Researcher: Which surface of the target does this binder cover?

Modeller: The target is ammonia monooxygenase, possibly a single domain of it. The 69-residue minibinder covers several strands, their neighbouring loops and a helix. All structures and binding effects here are computed, with no experimental measurement behind them.

Researcher: The target sequence is: MRTLSKILRADDQNSQLSFMCPGCKQVHIIKHGDGSGPRWAWNGDVEKPTFAPSILVRGKTLTDKGNRDIEDWREAGCPKGDQPFESVARVCHSFVTHGQIQFLADSTHELAGQTVDLPEFTE

The starting binder, our first parent sequence, is: SKKNKMLSYAAQKEVKMLRKMIKIYKRLAKLAAGLSKKLARKYERLVIAFERYIPAIIQLFTLGYEDPN

Predicted structure:
């Protein structure tokens, strides 16, 4: 990834933007500019970015059992066969405005309903 | 639809590392085949395990990005 500021990174093609989500504790990657799929408008500010519209990220979080089961499967040499690894749905719904991230109440993490500054990357 | 499916950043890095390890262990298996069939088979089993682990990571850690409107 290419550094734009302490809080914002891009890919080499400058088509994807990355920031650290303090609610998910994960890097989020959005697309901007022209192209297929959902695209976010960016105000061009690397220090105080605004993206429009809101960003809805859906995924899975492994439960403690799911984490144990995938670890056991990996340690056994990944034997052939389907094994459901227990997980729960994860939702992060946010507005990024002027370098802050506002989480809507439908987010499934601890910062739901709160607004905080985008954190600096720790690398 | 109005969705981007994208592997999480952490999982992208892990898959990239696993693919590098697959290349290394395939080379080690070839070198070992001239020395010990048992050792070559051990490296081949690691390759198979990594090749199965990658799809599981992708299935589990692919995120959907969308505009909720």

Binder Lys2 grazes target Pro38, while binder Glu66 pairs backbones with target Leu56 and forms a salt bridge to Arg58. Would Lys2Phe with Glu66Leu hurt the binder's grip?

Modeller: Yes, predicted binding is far weaker, and the variant has no reliable pose. Leucine cannot form that salt bridge, which may matter, but either substitution could be responsible.

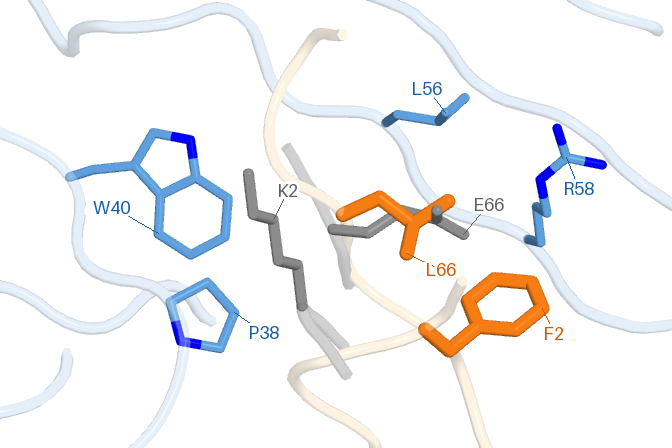
Glu66Leu and Lys2Phe with target Pro38, Trp40, Leu56 and Arg58, showing old side chains in gray, new ones in orange and target residues in blue. Each close-up shows one of several predicted models, with close polar atoms joined by dashes; a bond that most other predictions lack is treated as absent in the text.

Researcher: Binder Ala49, in the second helix, rests against target Gly77 and Cys78. How would binding shift with Ala49Arg?

Modeller: It is predicted to weaken. The arginine hydrogen-bonds to the backbone of target Arg74, but binder Tyr53 loses touch with target Ile70 and Cys78. An uncompensated positive charge near Arg74 may also be unfavorable.

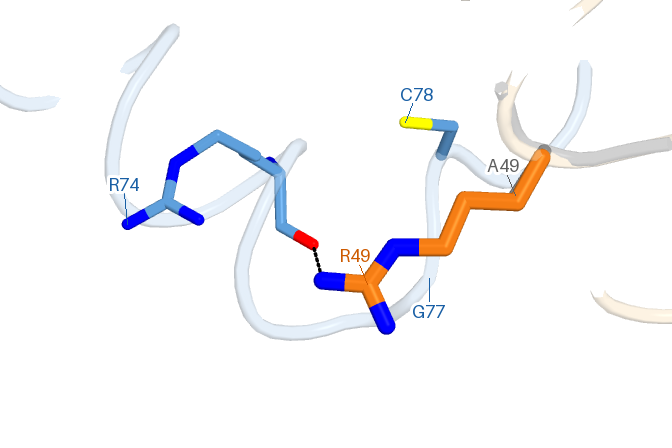
Ala49Arg with target Arg74, Gly77 and Cys78.

Researcher: Further along that helix, Ala56 touches target Trp73. True or false: Ala56Leu would boost affinity.

Modeller: False; computed affinity falls sharply. Leucine reaches target Ile70 and Phe85 as well as Trp73, yet binder Asn4 and Ala49 lose contacts. The extra bulk probably shifts how the binder sits.

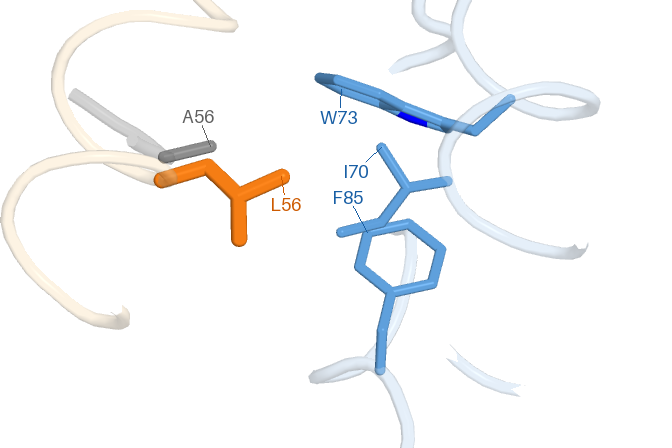
Ala56Leu with target Ile70, Trp73 and Phe85.

Researcher: Suppose that alanine beside target Trp73 takes Ala56Trp, together with Pro68Tyr in the second strand, where proline touches target Ser54, Leu56 and His93. What happens?

Modeller: Predicted binding decreases greatly, with no dependable pose. Crowding at binder position 56 would fit the leucine result, although the tyrosine may contribute.

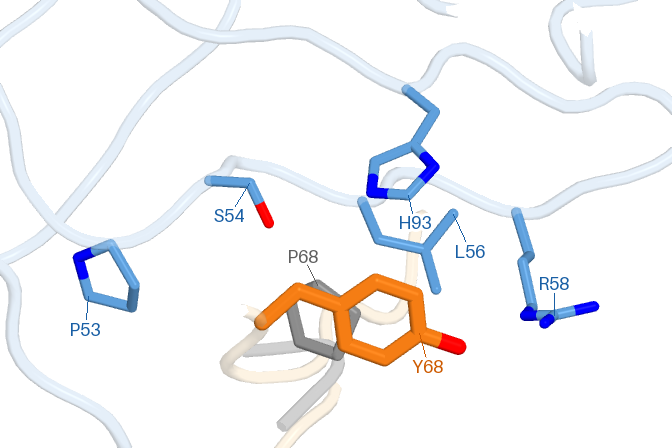
Pro68Tyr with target Pro53, Ser54, Leu56, Arg58 and His93.

Researcher: Binder Tyr9, in the first helix, covers target Met1, Val27 and Ile29, and binder Phe61 meets target Leu62. True or false: Tyr9Gly with Phe61Tyr changes binding very little.

Modeller: False; modelled binding deteriorates badly, and no clear pose emerges. Glycine removes a packing side chain and may loosen the helix, while the added hydroxyl may suit target Leu62 poorly. Their effects cannot be separated here.

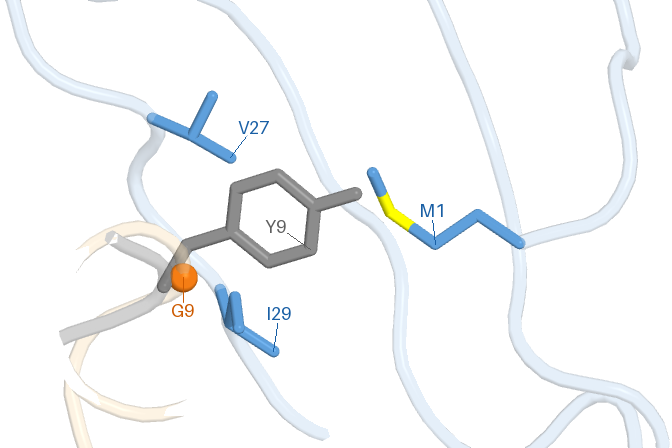
Tyr9Gly, laid onto the parent's pose, with target Met1, Val27 and Ile29.

Researcher: Binder Arg52 lies against target Trp73, Cys78 and Lys80, hydrogen-bonding to the Cys78 backbone. Would Arg52Asn hurt the grip?

Modeller: No, binding is expected to hold steady. Asparagine keeps both interactions with target Cys78, suggesting that arginine's longer reach is dispensable. The parent sequence is still the starting one.

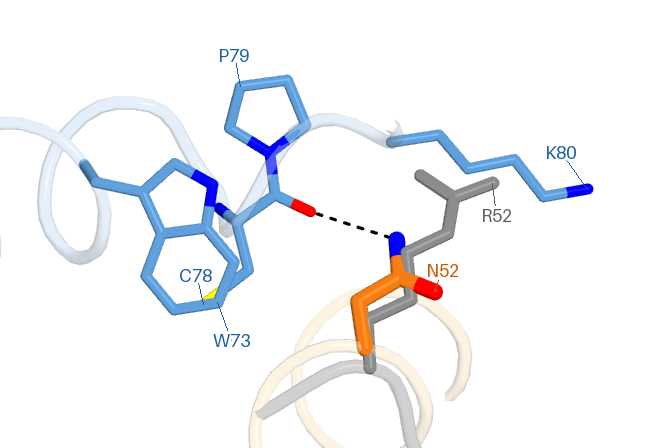
Arg52Asn with target Trp73, Cys78, Pro79 and Lys80.

Researcher: Binder Gln59 only brushes target Lys60, and binder Gly64 pairs backbones with target Arg58. How would binding shift with Gln59Lys and Gly64Glu?

Modeller: It is predicted to strengthen, and both substitutions enter the parent sequence. Their own contacts scarcely change, but the binder's tail moves toward target Pro38 and Trp40. Glutamate may steady the strand and complement the charge of target Arg58, though neither substitution can take sole credit.

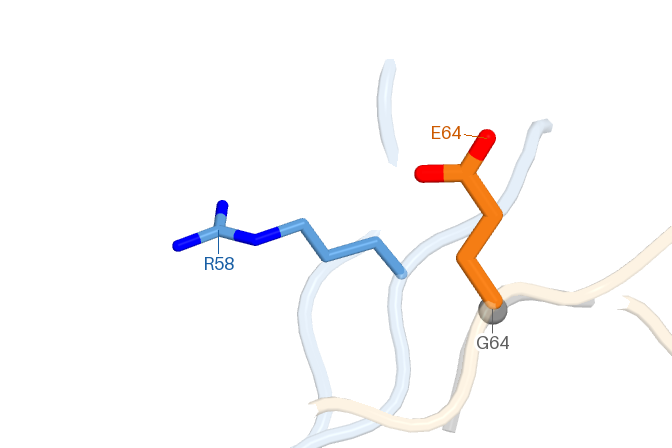
Gly64Glu with target Arg58.

Researcher: Binder Pro68 now sits against target Pro38, Trp40 and Pro53. True or false: Pro68Val would boost affinity.

Modeller: True, computed affinity goes up, and valine is carried forward. It forms backbone hydrogen bonds with target Ser54 and nestles against Leu56. Unlike proline, valine has a backbone NH to donate, so it probably extends the pairing between the binder and target strands.

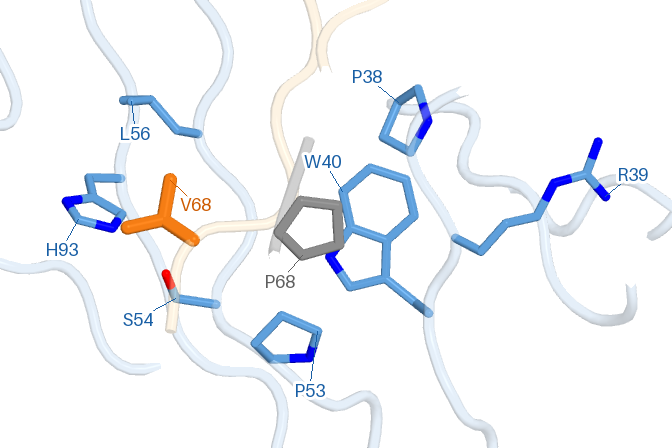
Pro68Val with target Pro38, Trp40, Pro53, Ser54 and Leu56.

Researcher: In that binder strand, Thr62 skims target Arg58 and Gly59. Binder Tyr65 contacts target His28, Ile29, Ile30 and Val57, and hydrogen-bonds to the Ile29 backbone. What happens with Thr62Leu and Tyr65Arg?

Modeller: Predicted binding drops steeply. The leucine remains peripheral, while the arginine trades all those tyrosine contacts for target Trp40. Removing an aromatic ring from a largely hydrophobic patch is the likelier cause.

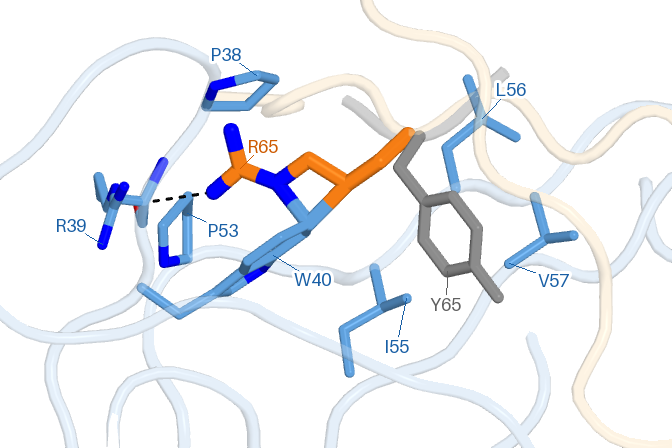
Tyr65Arg with target Trp40, Ile55, Leu56 and Val57.

Researcher: Binder Ala56 still faces target Trp73, and binder Glu64 now has a salt bridge to target Arg58. True or false: Ala56Tyr with Glu64Asp changes binding very little.

Modeller: False; modelled binding is far worse. Tyrosine touches target Trp73 and Phe85, and the shorter aspartate keeps the backbone pairing but loses the salt bridge. Crowding, the lost charge pair or both could explain it.

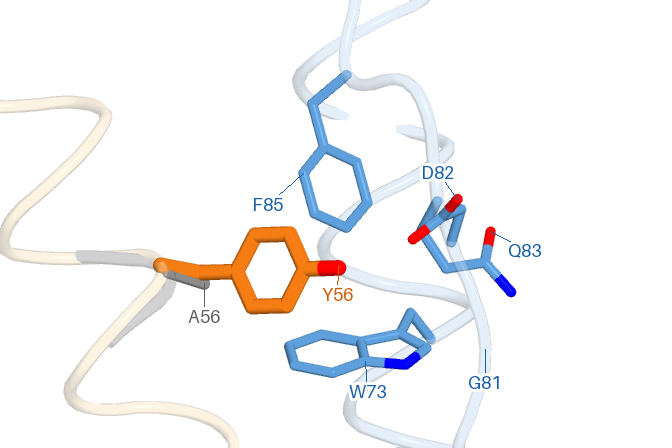
Ala56Tyr with target Trp73, Gly81, Asp82, Gln83 and Phe85.

Researcher: Asn4, in the binder's first strand, leans on target Pro38. Would Asn4Gly hurt the grip?

Modeller: No, predicted binding holds steady. Glycine hardly reaches that proline, so the contact seems to contribute little. The parent sequence keeps asparagine.

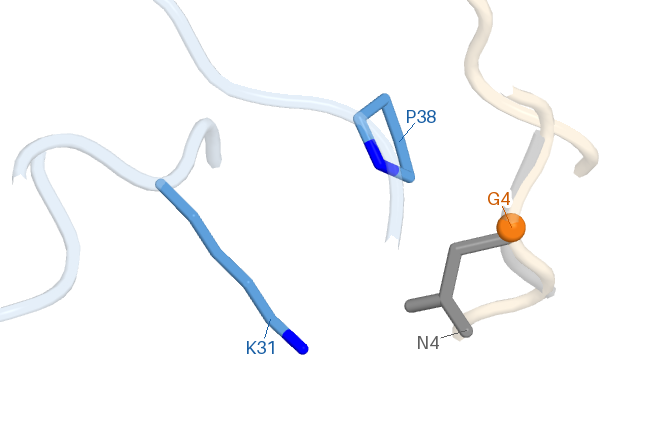
Asn4Gly with target Lys31 and Pro38.

Researcher: Binder Ala49 still touches target Gly77 and Cys78, while binder Phe50 has no lasting target contact. How would binding shift with Ala49Arg and Phe50Asp?

Modeller: It is expected to strengthen, and both join the parent sequence. The aspartate forms a salt bridge with target Arg74, while the arginine lies against target Arg74, Gly77 and Cys78. Since Ala49Arg alone does worse in an earlier parent, the aspartate plausibly offsets the repulsion between the two arginines.

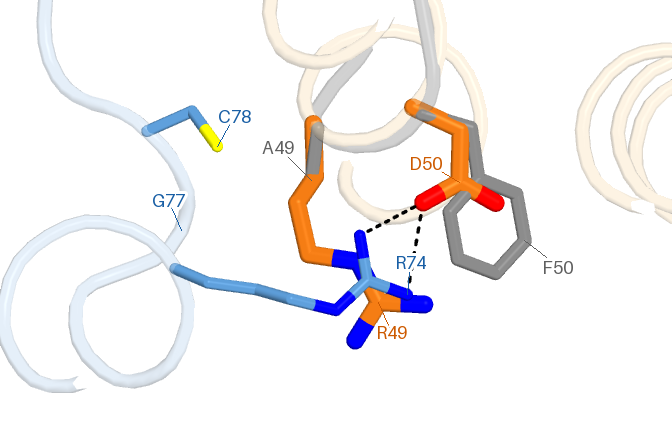
Ala49Arg and Phe50Asp with target Arg74, Gly77 and Cys78.

Researcher: Binder Lys2 now touches target Gly37 and Pro38, and binder Arg49 has those three contacts. True or false: Lys2Arg with Arg49Tyr would boost affinity.

Modeller: False; computed affinity goes down. Binder Arg2 adds a hydrogen bond to the backbone of target Gly37, but the tyrosine retains only target Gly77. The lost packing may outweigh the new bond.

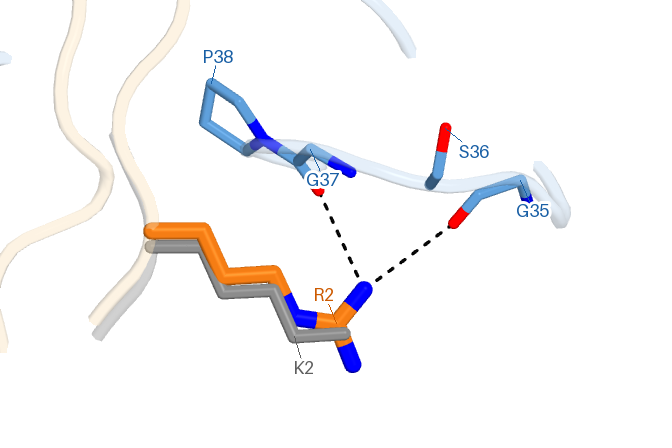
Lys2Arg with target Gly35, Ser36, Gly37 and Pro38.

Researcher: Binder Tyr9 covers target Met1, Val27 and Ile29, and binder Val68 engages target Ser54 and Leu56. What happens with Tyr9Lys and Val68Leu?

Modeller: Predicted binding stays put, as does the parent sequence. Lysine still reaches target Val27 and Ile29, presumably through its hydrocarbon stem, and leucine preserves valine's backbone bonds and packing. An aromatic ring therefore seems optional at binder position 9.

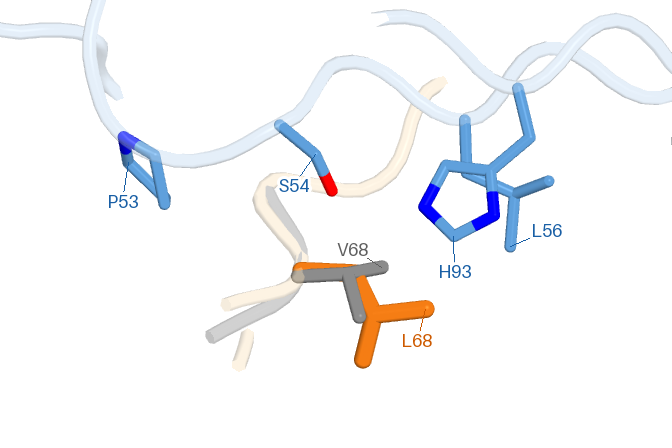
Val68Leu with target Pro53, Ser54, Leu56 and His93.

Researcher: Leu18, in the binder's first helix, just grazes target Arg74. True or false: Leu18Glu changes binding very little.

Modeller: True in the predictions, so it is not kept. Glutamate does form a salt bridge with target Arg74, but that arginine already pairs with binder Asp50, and a second partner may add little.

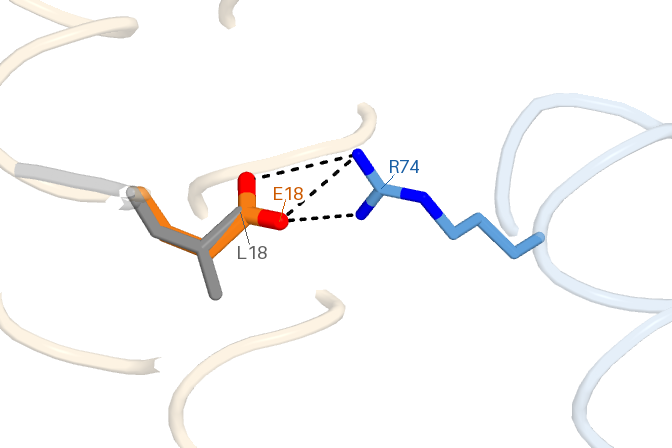
Leu18Glu with target Arg74.

Researcher: Binder Asn4 rests on target Pro38, and binder Ala33, in the first helix, makes no steady contact. Would Asn4Gly with Ala33Pro hurt the grip?

Modeller: No, modelled binding stays level, and neither is carried forward. Glycine again only brushes target Pro38, and the new proline stays off the interface. Proline often disrupts helices, and the contacts do not explain its tolerance here.

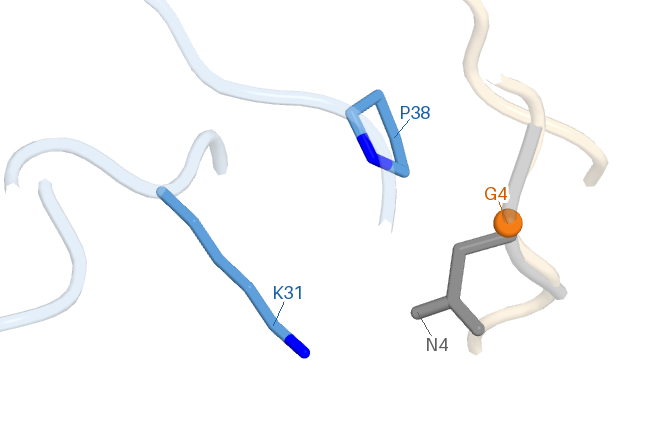
Asn4Gly with target Lys31 and Pro38.

Researcher: Which design ranks best overall?

Modeller: The one carrying Ala49Arg, Phe50Asp, Gln59Lys, Gly64Glu and Pro68Val. It is predicted to bind far better than the start, with a confidently modelled interface.

Its sequence is: SKKNKMLSYAAQKEVKMLRKMIKIYKRLAKLAAGLSKKLARKYERLVIRDERYIPAIIKLFTLEYEDVN

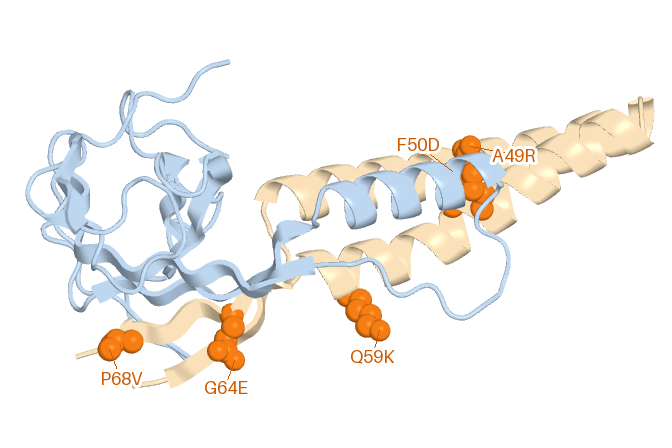
The whole final complex, with the target pale blue, the binder pale orange and side chains that differ from the start as orange spheres.

Researcher: What does this target want from a binder?

Modeller: The predictions favor a binder strand that pairs with target Ser54, Leu56 and Arg58. Along it, they favor glutamates at 64 and 66 beside target Arg58, tyrosine at 65 against the patch around target Ile29 and Val57, and a hydrophobic residue with a free backbone NH at 68, such as valine or leucine.

In the binder's second helix, they favor a small alanine at 56 against target Trp73, and arginine at 49 when accompanied by aspartate at 50 near target Arg74. Binder Tyr53 also lies against the target's helix, though no variant tests it. Binder position 52 accepts arginine or asparagine, both bonding to target Cys78, and position 9 appears to need enough side chain to reach target Val27 and Ile29.

The predictions argue against bulk at binder position 56, proline at 68 and an uncompensated arginine at 49. Glycine at 9, arginine at 65 and leucine at 66 also look unfavorable, although each appears only alongside another substitution.